The binder covered a largely helical surface of the target, a DUF86 domain-containing protein from Sporomusaceae, where nonpolar side chains lay among charged and polar ones. The binder was a 118-residue nanobody (VHH), numbered here sequentially rather than by an antibody scheme. All structures, and all judgments of whether binding rose or fell, were computed rather than measured.

Target sequence: MVKRDVLERKLYQIEKSLRKIQVYTSMNYDEFISHPVARDVVEYNLFIIINCMIDIVNHIVADEELGEIDVLSDGFRILSDHGYWTKLQAAIYIKMVAFRNMIAHQYIDVDANVVYMILQEKLKDVETFKQQVIDKI

Starting nanobody: QVQLQESGGGLVQAGGSLRLSCAASGYTDSIDIMGWYRQAPGKEREFVAAISRGGRTYYADSVKGRFTISRDNAKNTVYLQMNSLKPEDTAVYYCAADLIGSWGYDYWGQGTQVTVSS

Here is the predicted structure of the unmutated complex.
């Protein structure tokens, strides 16, 4: 059985990073683009959030012996196969890992409008992930 | 698997109006955000406007109050009503769309030219 307090600590880290970026949601596009730190803070905390998601998923897969993980996104598919979420939901989480990989690549800047639109329209995907984990533990 | 086709560009006098359309075809059930970007010669592509599946709108300050984005989800079409056009609005206008769950735009159109003469 997965230790509940380990997962709760990772979920708390996700919540903490979400709160840090929430202060920037009131900015319009031009304010966000011209702000000296907002893009960097949002990108950094999105990276932390997705790494926490990967850590949670890998912990569950390993502790419950559900399969082998070869690439960062494998655990999301494995948990879908075991009823944690649908295949469609797993595809969403795998796309979030792809975004995390883009942030990690030192030679590619992520388009600032993309970061802004994620902040404004895509954070519900993180909330859905949190709830799906909470519901299964 | 999604194709975006812009239309409605052209030449217009300053102060005039144009309405751009972008129709999505193919596997359209999962389209989420649709939007418009523009690129003038020698400049980087810049954000113009976006609209979410639920109808929430976003505008660059340079076009706010003059341009209106709207969408018809049944037709998978986004519109950009451009009023009070200025020579500075001259650019190629690109439609873009993402999918539900995508963190970044998945599809781009080929662009339509808008030219505003004095």
């Amino acid at each position: 059985m997965v230790k509940r307090d380990v997962l709760e600590r990772k979920l708390y880290q996700i919540e903490k990073s979400l709160r840090k970026i929430q202060v920037y949601t009131s900015m319009n596009y031009d304010e966000f683009i011209s702000h000296p730190v907002a893009r960097d803070v949002v990108e950094y905390n999105l990276f932390i959030i997705i790494n926490c998601m990967i850590d949670i998923v890998n912990h569950i897969v390993a502790d419950e012996e559900l399969g082998e993980i070869d690439v960062l996104s494998d655990g999301f598919r494995i948990l879908s196969d075991h009823g944690y979420w649908t295949k469609l939901q797993a595809a969403i989480y795998i796309k979030m890992v792809a975004f995390r990989n883009m942030i990690a690549h030192q030679y590619i800047d992520v388009d600032a409008n993309v970061v802004y639109m994620i902040l404004q329209e895509k954070l519900k995907d993180v909330e859905t992930f949190k709830q799906q984990v909470i519901d299964k533990i | 698997q999604v194709q975006l086709q812009e239309s409605g560009g052209g030449l217009v006098q300053a102060g005039g109006s144009l309405r751009l359309s972008c129709a999505a075809s193919g596997y359209t059930d999962s389209i989420d955000i649709m939007g418009w970007y523009r690129q003038a010669p020698g400049k980087e592509r810049e954000f113009v406007a976006a609209i979410s599946r639920g109808g929430r709108t976003y505008y660059a300050d340079s076009v706010k109050g003059r341009f209106t984005i709207s969408r018809d989800n049944a037709k998978n079409t986004v519109y950009l009503q451009m009023n009070s056009l200025k020579p500075e609005d001259t650019a190629v206008y690109y439609c873009a769309a993402d999918l539900i769950g995508s963190w970044g735009y998945d599809y781009w159109g080929q662009g339509t030219q808008v030219t505003v003469s004095s």

At the start, the nanobody's CDR3 reached a hydrophobic pocket bordered by target K95, K122 and D125. CDR1 and CDR2 lay around target M117 and E121, and the framework met target Y29, D30 and N113. Each step introduced mutations into the best nanobody so far, called the reference, and was compared with it.

In step 1, the outcome of Y58R/G104N was a large predicted loss of binding. In CDR2, Y58 had rested against target Y116, M117, Q120 and E121. Arginine formed a salt bridge with E121 and a hydrogen bond with Q120 but left Y116 and M117. In CDR3, N104 reached target M102, while binder S102 lost its hydrogen bond to target K95. The new polar contacts may not have repaid the lost nonpolar ones, although neither mutation was tested alone.

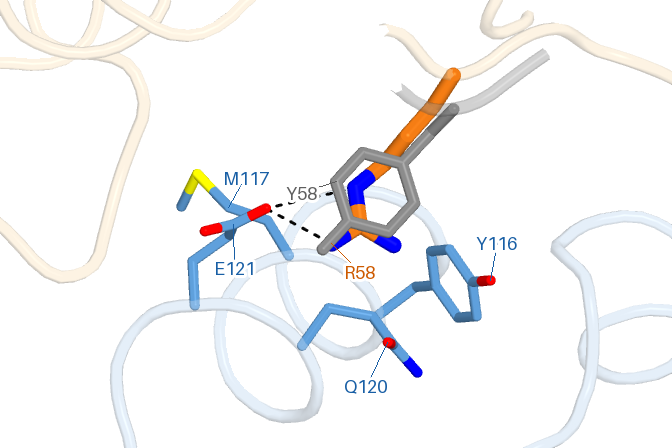
Y58R beside target Y116, M117, Q120 and E121, with the old side chain gray, the new one orange and target residues blue. Only one of the repeated predictions is pictured each time, with dashes for its possible hydrogen bonds; the discussion ignores those that don't recur across predictions.

In step 2, Y59W/Y105E lowered predicted affinity. CDR2 position 59 only grazed target Y29 and D30 with either side chain. In CDR3, glutamate gained a hydrogen bond to target N113 but gave up the tyrosine's contact with target V114, a nonpolar neighbor that probably suited a ring better than a carboxylate. The starting design remained the reference.

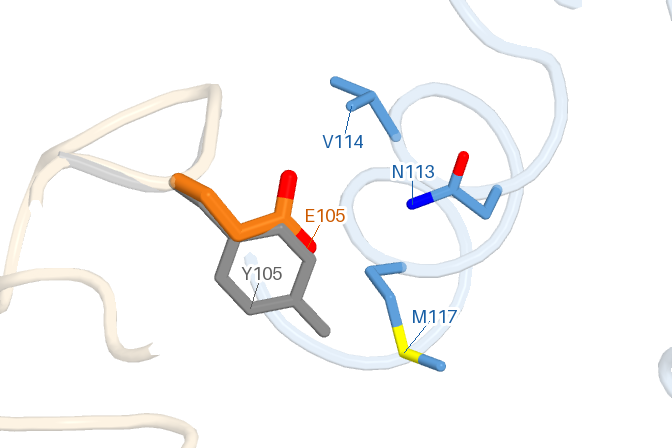
Y105E with target N113, V114 and M117.

When S102Q/W103I was modeled in step 3, the complex was strongly destabilized, and no reliable binding arrangement emerged. Both positions lay in CDR3. S102 had hydrogen-bonded to target K95 and, through the backbone, K122. W103 had filled the pocket formed by target L46, I50, M96, F99, I118, K122 and V126, and hydrogen-bonded to D125. Shrinking this residue while enlarging its neighbor may have unseated the loop, and the pair was discarded.

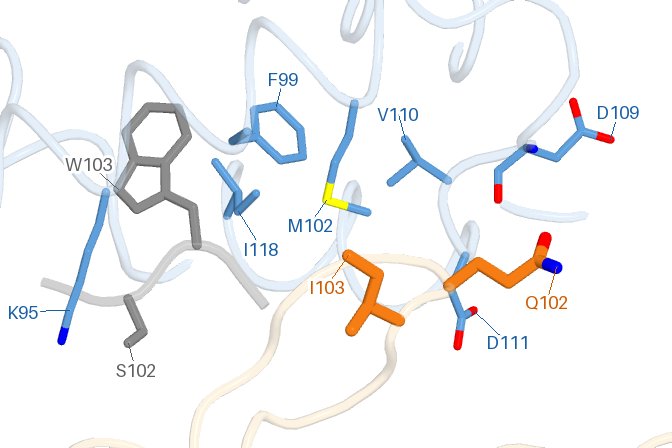
W103I and S102Q laid onto the earlier design's pose, near target K95, F99, M102 and I118.

With Y58M/Y59T in step 4, predicted binding improved. Methionine gave up the tyrosine's hydrogen bond to target E121 and settled among target Y29, N113 and Y116, where a flexible, nonpolar chain could plausibly fit against the aromatic rings. T59 remained at the margin. Elsewhere, binder R56 gained contact with target Q120, and binder K64 with target D30. This variant became the reference.

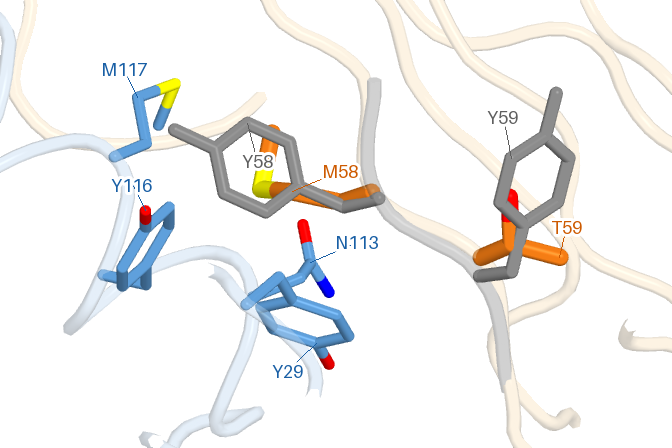
Y58M and Y59T with target Y29, N113, Y116 and M117, the old binder laid onto the new pose.

Taken as a pair, D32E/W103I in step 5 appeared to disfavor binding in the model. In CDR1, E32 kept the salt bridge to target K122 and added one to K124. Isoleucine still touched target M96, F99 and I118, but no longer reached L46, I50, K122 or V126 and could not hydrogen-bond to D125. An underfilled pocket was the likelier cause, and the reference was retained.

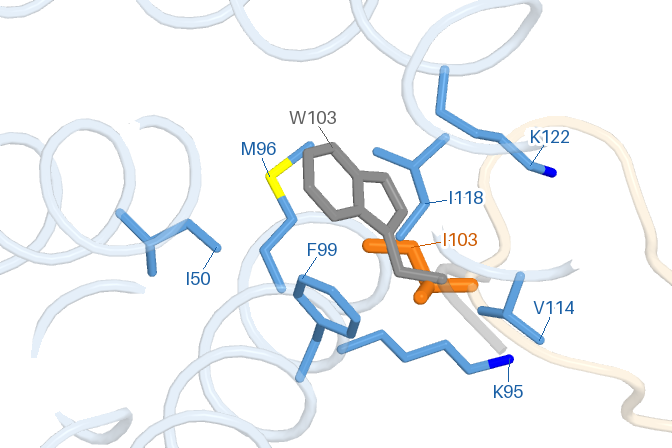
W103I among target I50, M96, F99, I118 and K122.

In step 6, the outcome of I100E/G101I was a predicted gain in binding. CDR3 position 100 kept its backbone hydrogen bond to target K122, and the glutamate made no new salt bridge. G101 had only skimmed target I92 and K95, whereas isoleucine lay against I92. This added hydrophobic contact offered the simplest explanation, though the two effects were not separated. Both mutations were carried forward.

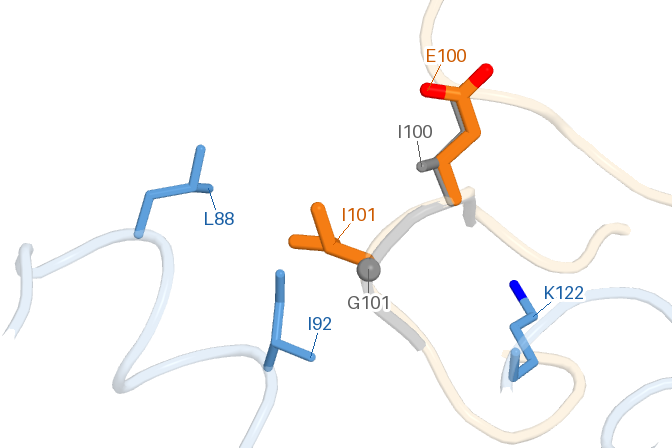
G101I and I100E with target L88, I92 and K122.

In step 7, R56F/Y105S sharply lowered predicted affinity and left the nanobody without a dependable placement. In the reference, CDR2 residue R56 lay along target Y116 and Q120 and paired with E121, while Y105 touched target V114 and now also hydrogen-bonded to N113. Phenylalanine could not supply the charge, and serine was probably too short to replace the ring. Neither was kept.

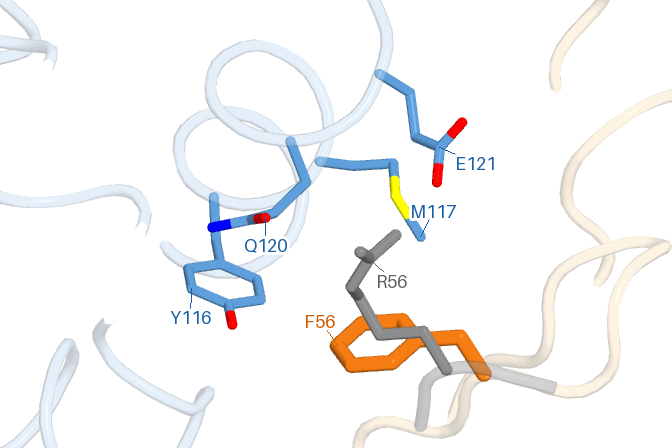
R56F with target Y116, M117, Q120 and E121.

When D98M was modeled in step 8, the complex was stabilized. This CDR3 aspartate had formed a salt bridge with target K122 and touched M117. Methionine lost both contacts and met target V114 instead, while binder S52 and R56 came against M117. A nonpolar side chain apparently suited this patch better than a carboxylate, which is costly to shield from water. D98M entered the reference.

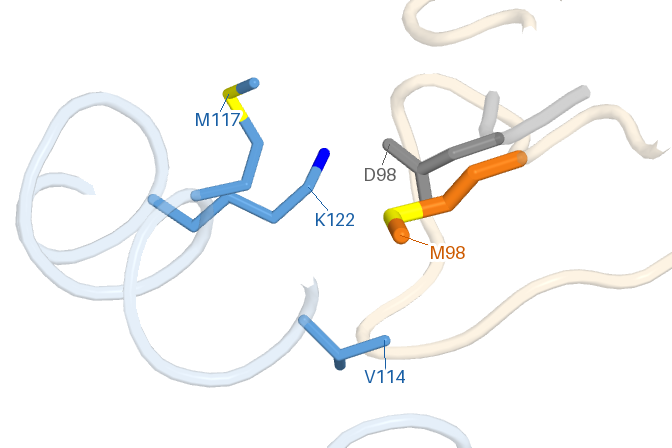
D98M with target V114, M117 and K122.

With Y105F in step 9, predicted binding suffered. Phenylalanine still lay against target V114, but the hydrogen bond and close contact with target N113 disappeared. Because only a hydroxyl had been removed, that group appeared to matter. Given the earlier glutamate variant, which bonded to N113 but left V114, the position seemed to need both ring and hydroxyl. Tyrosine was retained.

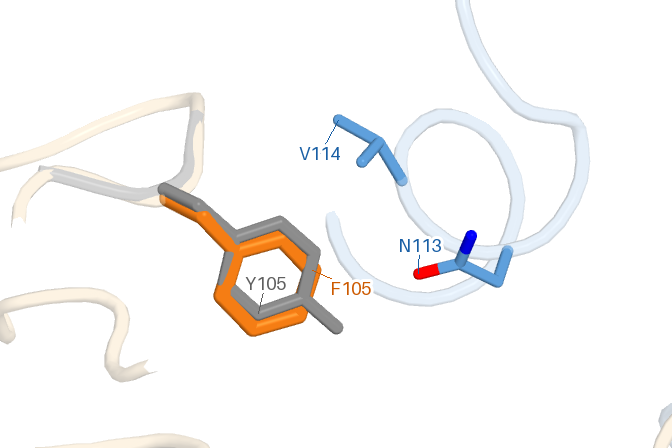
Y105F beside target N113 and V114.

Taken together, M58Y/W103F in step 10 appeared to disfavor binding strongly in the model. Y58 regained its hydrogen bond to target E121 but left Y29 and N113. F103 kept target M96, F99, I118 and K122 and touched I92 and K95, yet lost L46, I50, V126 and the hydrogen bond to D125. The smaller ring, lacking the indole NH, presumably sat less deeply. The reference was unchanged.

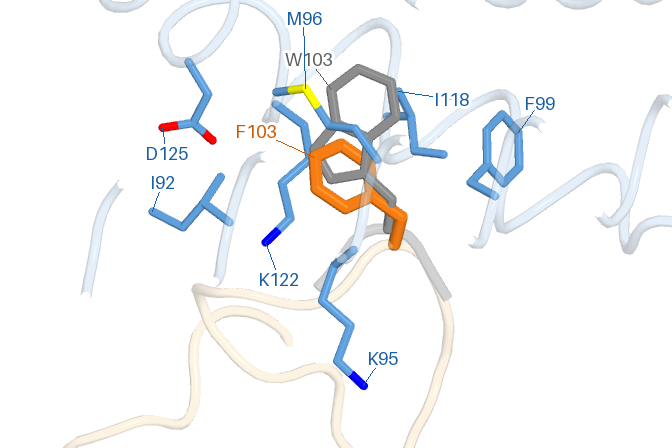
W103F with target I92, K95, M96, F99, I118, K122 and D125.

In step 11, the outcome of M58D/S102W was a large predicted loss of binding, with no trustworthy model of the complex. M58 had been nestled among target Y29, N113, Y116 and M117, a poor setting for a short, charged side chain. S102 had made a backbone hydrogen bond to target K122, and a tryptophan there may have crowded the loop. Either could have been responsible, and both were dropped.

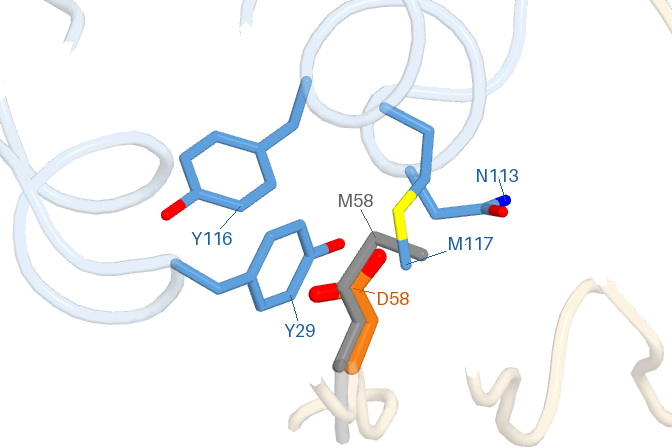
M58D among target Y29, N113, Y116 and M117.

In step 12, M58Y lowered predicted affinity. Tyrosine again turned toward target Q120 and E121, hydrogen-bonding to the latter, and lost Y29, N113 and Y116. This single reversion showed that the model preferred methionine here, and suggested that Y58M had contributed to the gain in step 4. Filling the space beside Y29 and Y116 seemed worth more than the hydrogen bond, and M58 stayed.

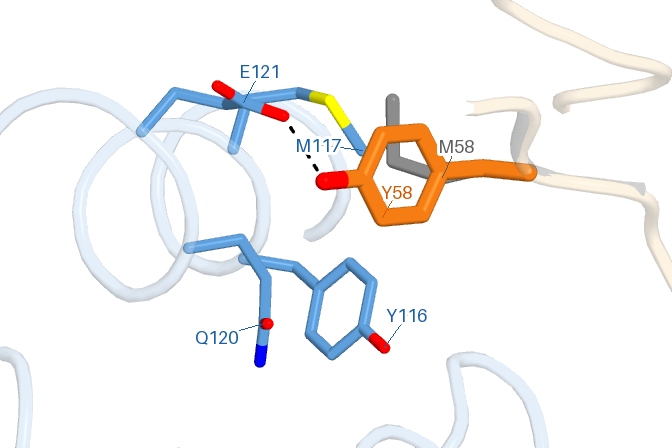
M58Y with target Y116, M117, Q120 and E121, the old binder laid onto the new pose.

When I101W/W103L was modeled in step 13, the complex was greatly destabilized. W101 left target I92 and took over part of the pocket, meeting M96, F99, I118 and K122 and hydrogen-bonding to D125. L103 touched only target F99 and M102. The relocated tryptophan did not reach target L46, I50 or V126, and binder E100 lost its backbone bond to K122, suggesting a shifted, shallower fit. The variant was set aside.

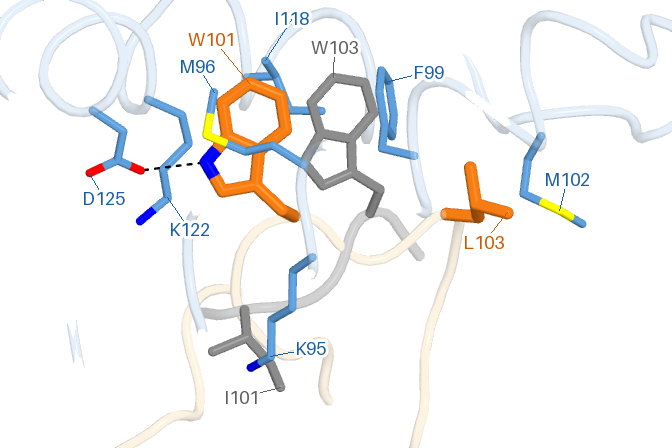
W103L and I101W with target M96, F99, M102, I118, K122 and D125, the old binder laid onto the new pose.

With S52N/W103F in step 14, predicted binding suffered badly. In CDR2, asparagine preserved the serine's contact with target M117 and hydrogen bond to E121, although binder R56 lost its salt bridge to E121. F103 again fell short of target L46, I50 and V126 and made no bond to D125. This recurring pattern pointed toward the loss of tryptophan, without excluding a cost from N52. The reference stood.

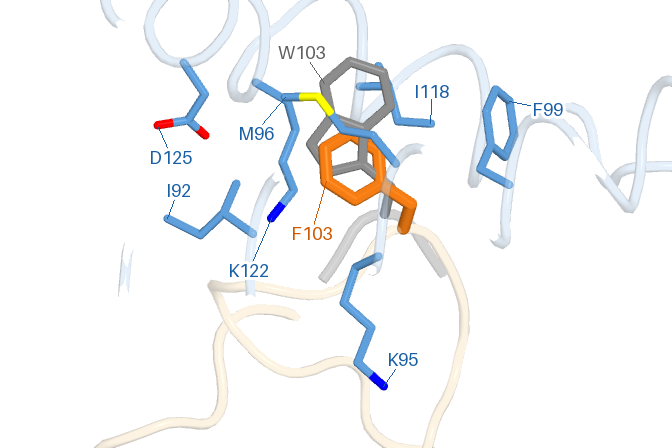
W103F with target K95, M96, F99, I118, K122 and D125.

Taken as a pair, R56G/Y105I in step 15 appeared to disfavor binding markedly in the model. Glycine made no lasting contact, forfeiting the arginine's hold on target M117, Q120 and E121. Isoleucine kept target V114 but lost N113. Each mutation removed a polar interaction along with surface contact, so both probably contributed, and neither was adopted.

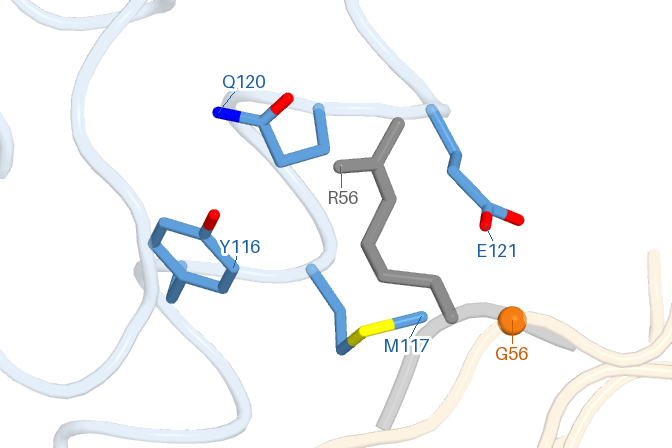
R56G with target Y116, M117, Q120 and E121.

In step 16, the outcome of Y105P/D106T was a large predicted loss of binding. Proline touched target V114 but not N113, and may also have constrained the CDR3 backbone. Its neighbor D106 had formed a salt bridge with target K95, whereas threonine made no persistent contact. The loss of both polar links was a plausible cause, and the reference was kept.

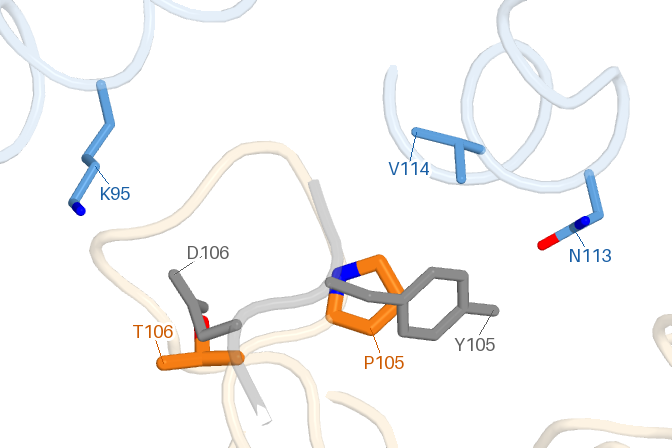
Y105P and D106T with target K95, N113 and V114.

The best design overall was the one from step 8, carrying Y58M/Y59T/D98M/I100E/G101I. It was predicted to bind far better than the starting nanobody, and its interface was modeled with confidence.

Final nanobody: QVQLQESGGGLVQAGGSLRLSCAASGYTDSIDIMGWYRQAPGKEREFVAAISRGGRTMTADSVKGRFTISRDNAKNTVYLQMNSLKPEDTAVYYCAAMLEISWGYDYWGQGTQVTVSS

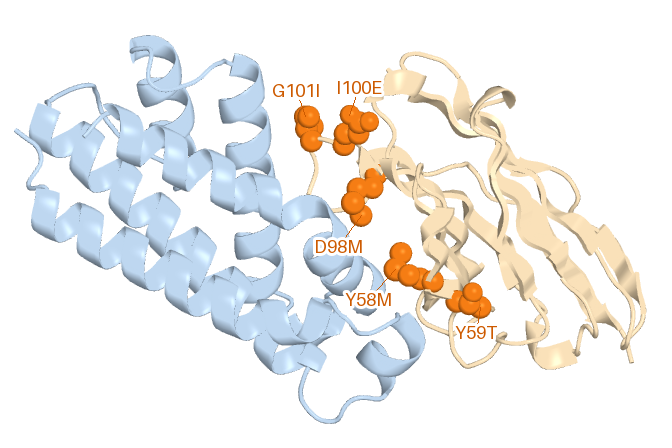
The whole final complex, with the target pale blue, the binder pale orange and side chains that differ from the start as orange spheres.

The predictions favored a tryptophan at binder position 103, reaching target L46, I50 and V126 and hydrogen-bonding to D125. Every variant with a smaller residue there fared worse, although each carried a second mutation. Around this anchor they favored nonpolar side chains: methionine at 58 against target Y29 and Y116, methionine at 98 against target V114 and, on evidence shared with E100, isoleucine at 101 against target I92. Tyrosine was preferred at 105, where it served both target V114 and N113. Paired mutations further supported keeping a small serine at 102, R56 opposite target E121 and D106 opposite target K95.

The predictions argued against charged residues at binder position 58, larger ones at 102, and moving the tryptophan to 101. They also cautioned against trading nonpolar contact for a salt bridge or hydrogen bond: on this surface, polar interactions appeared most useful when they accompanied a close fit.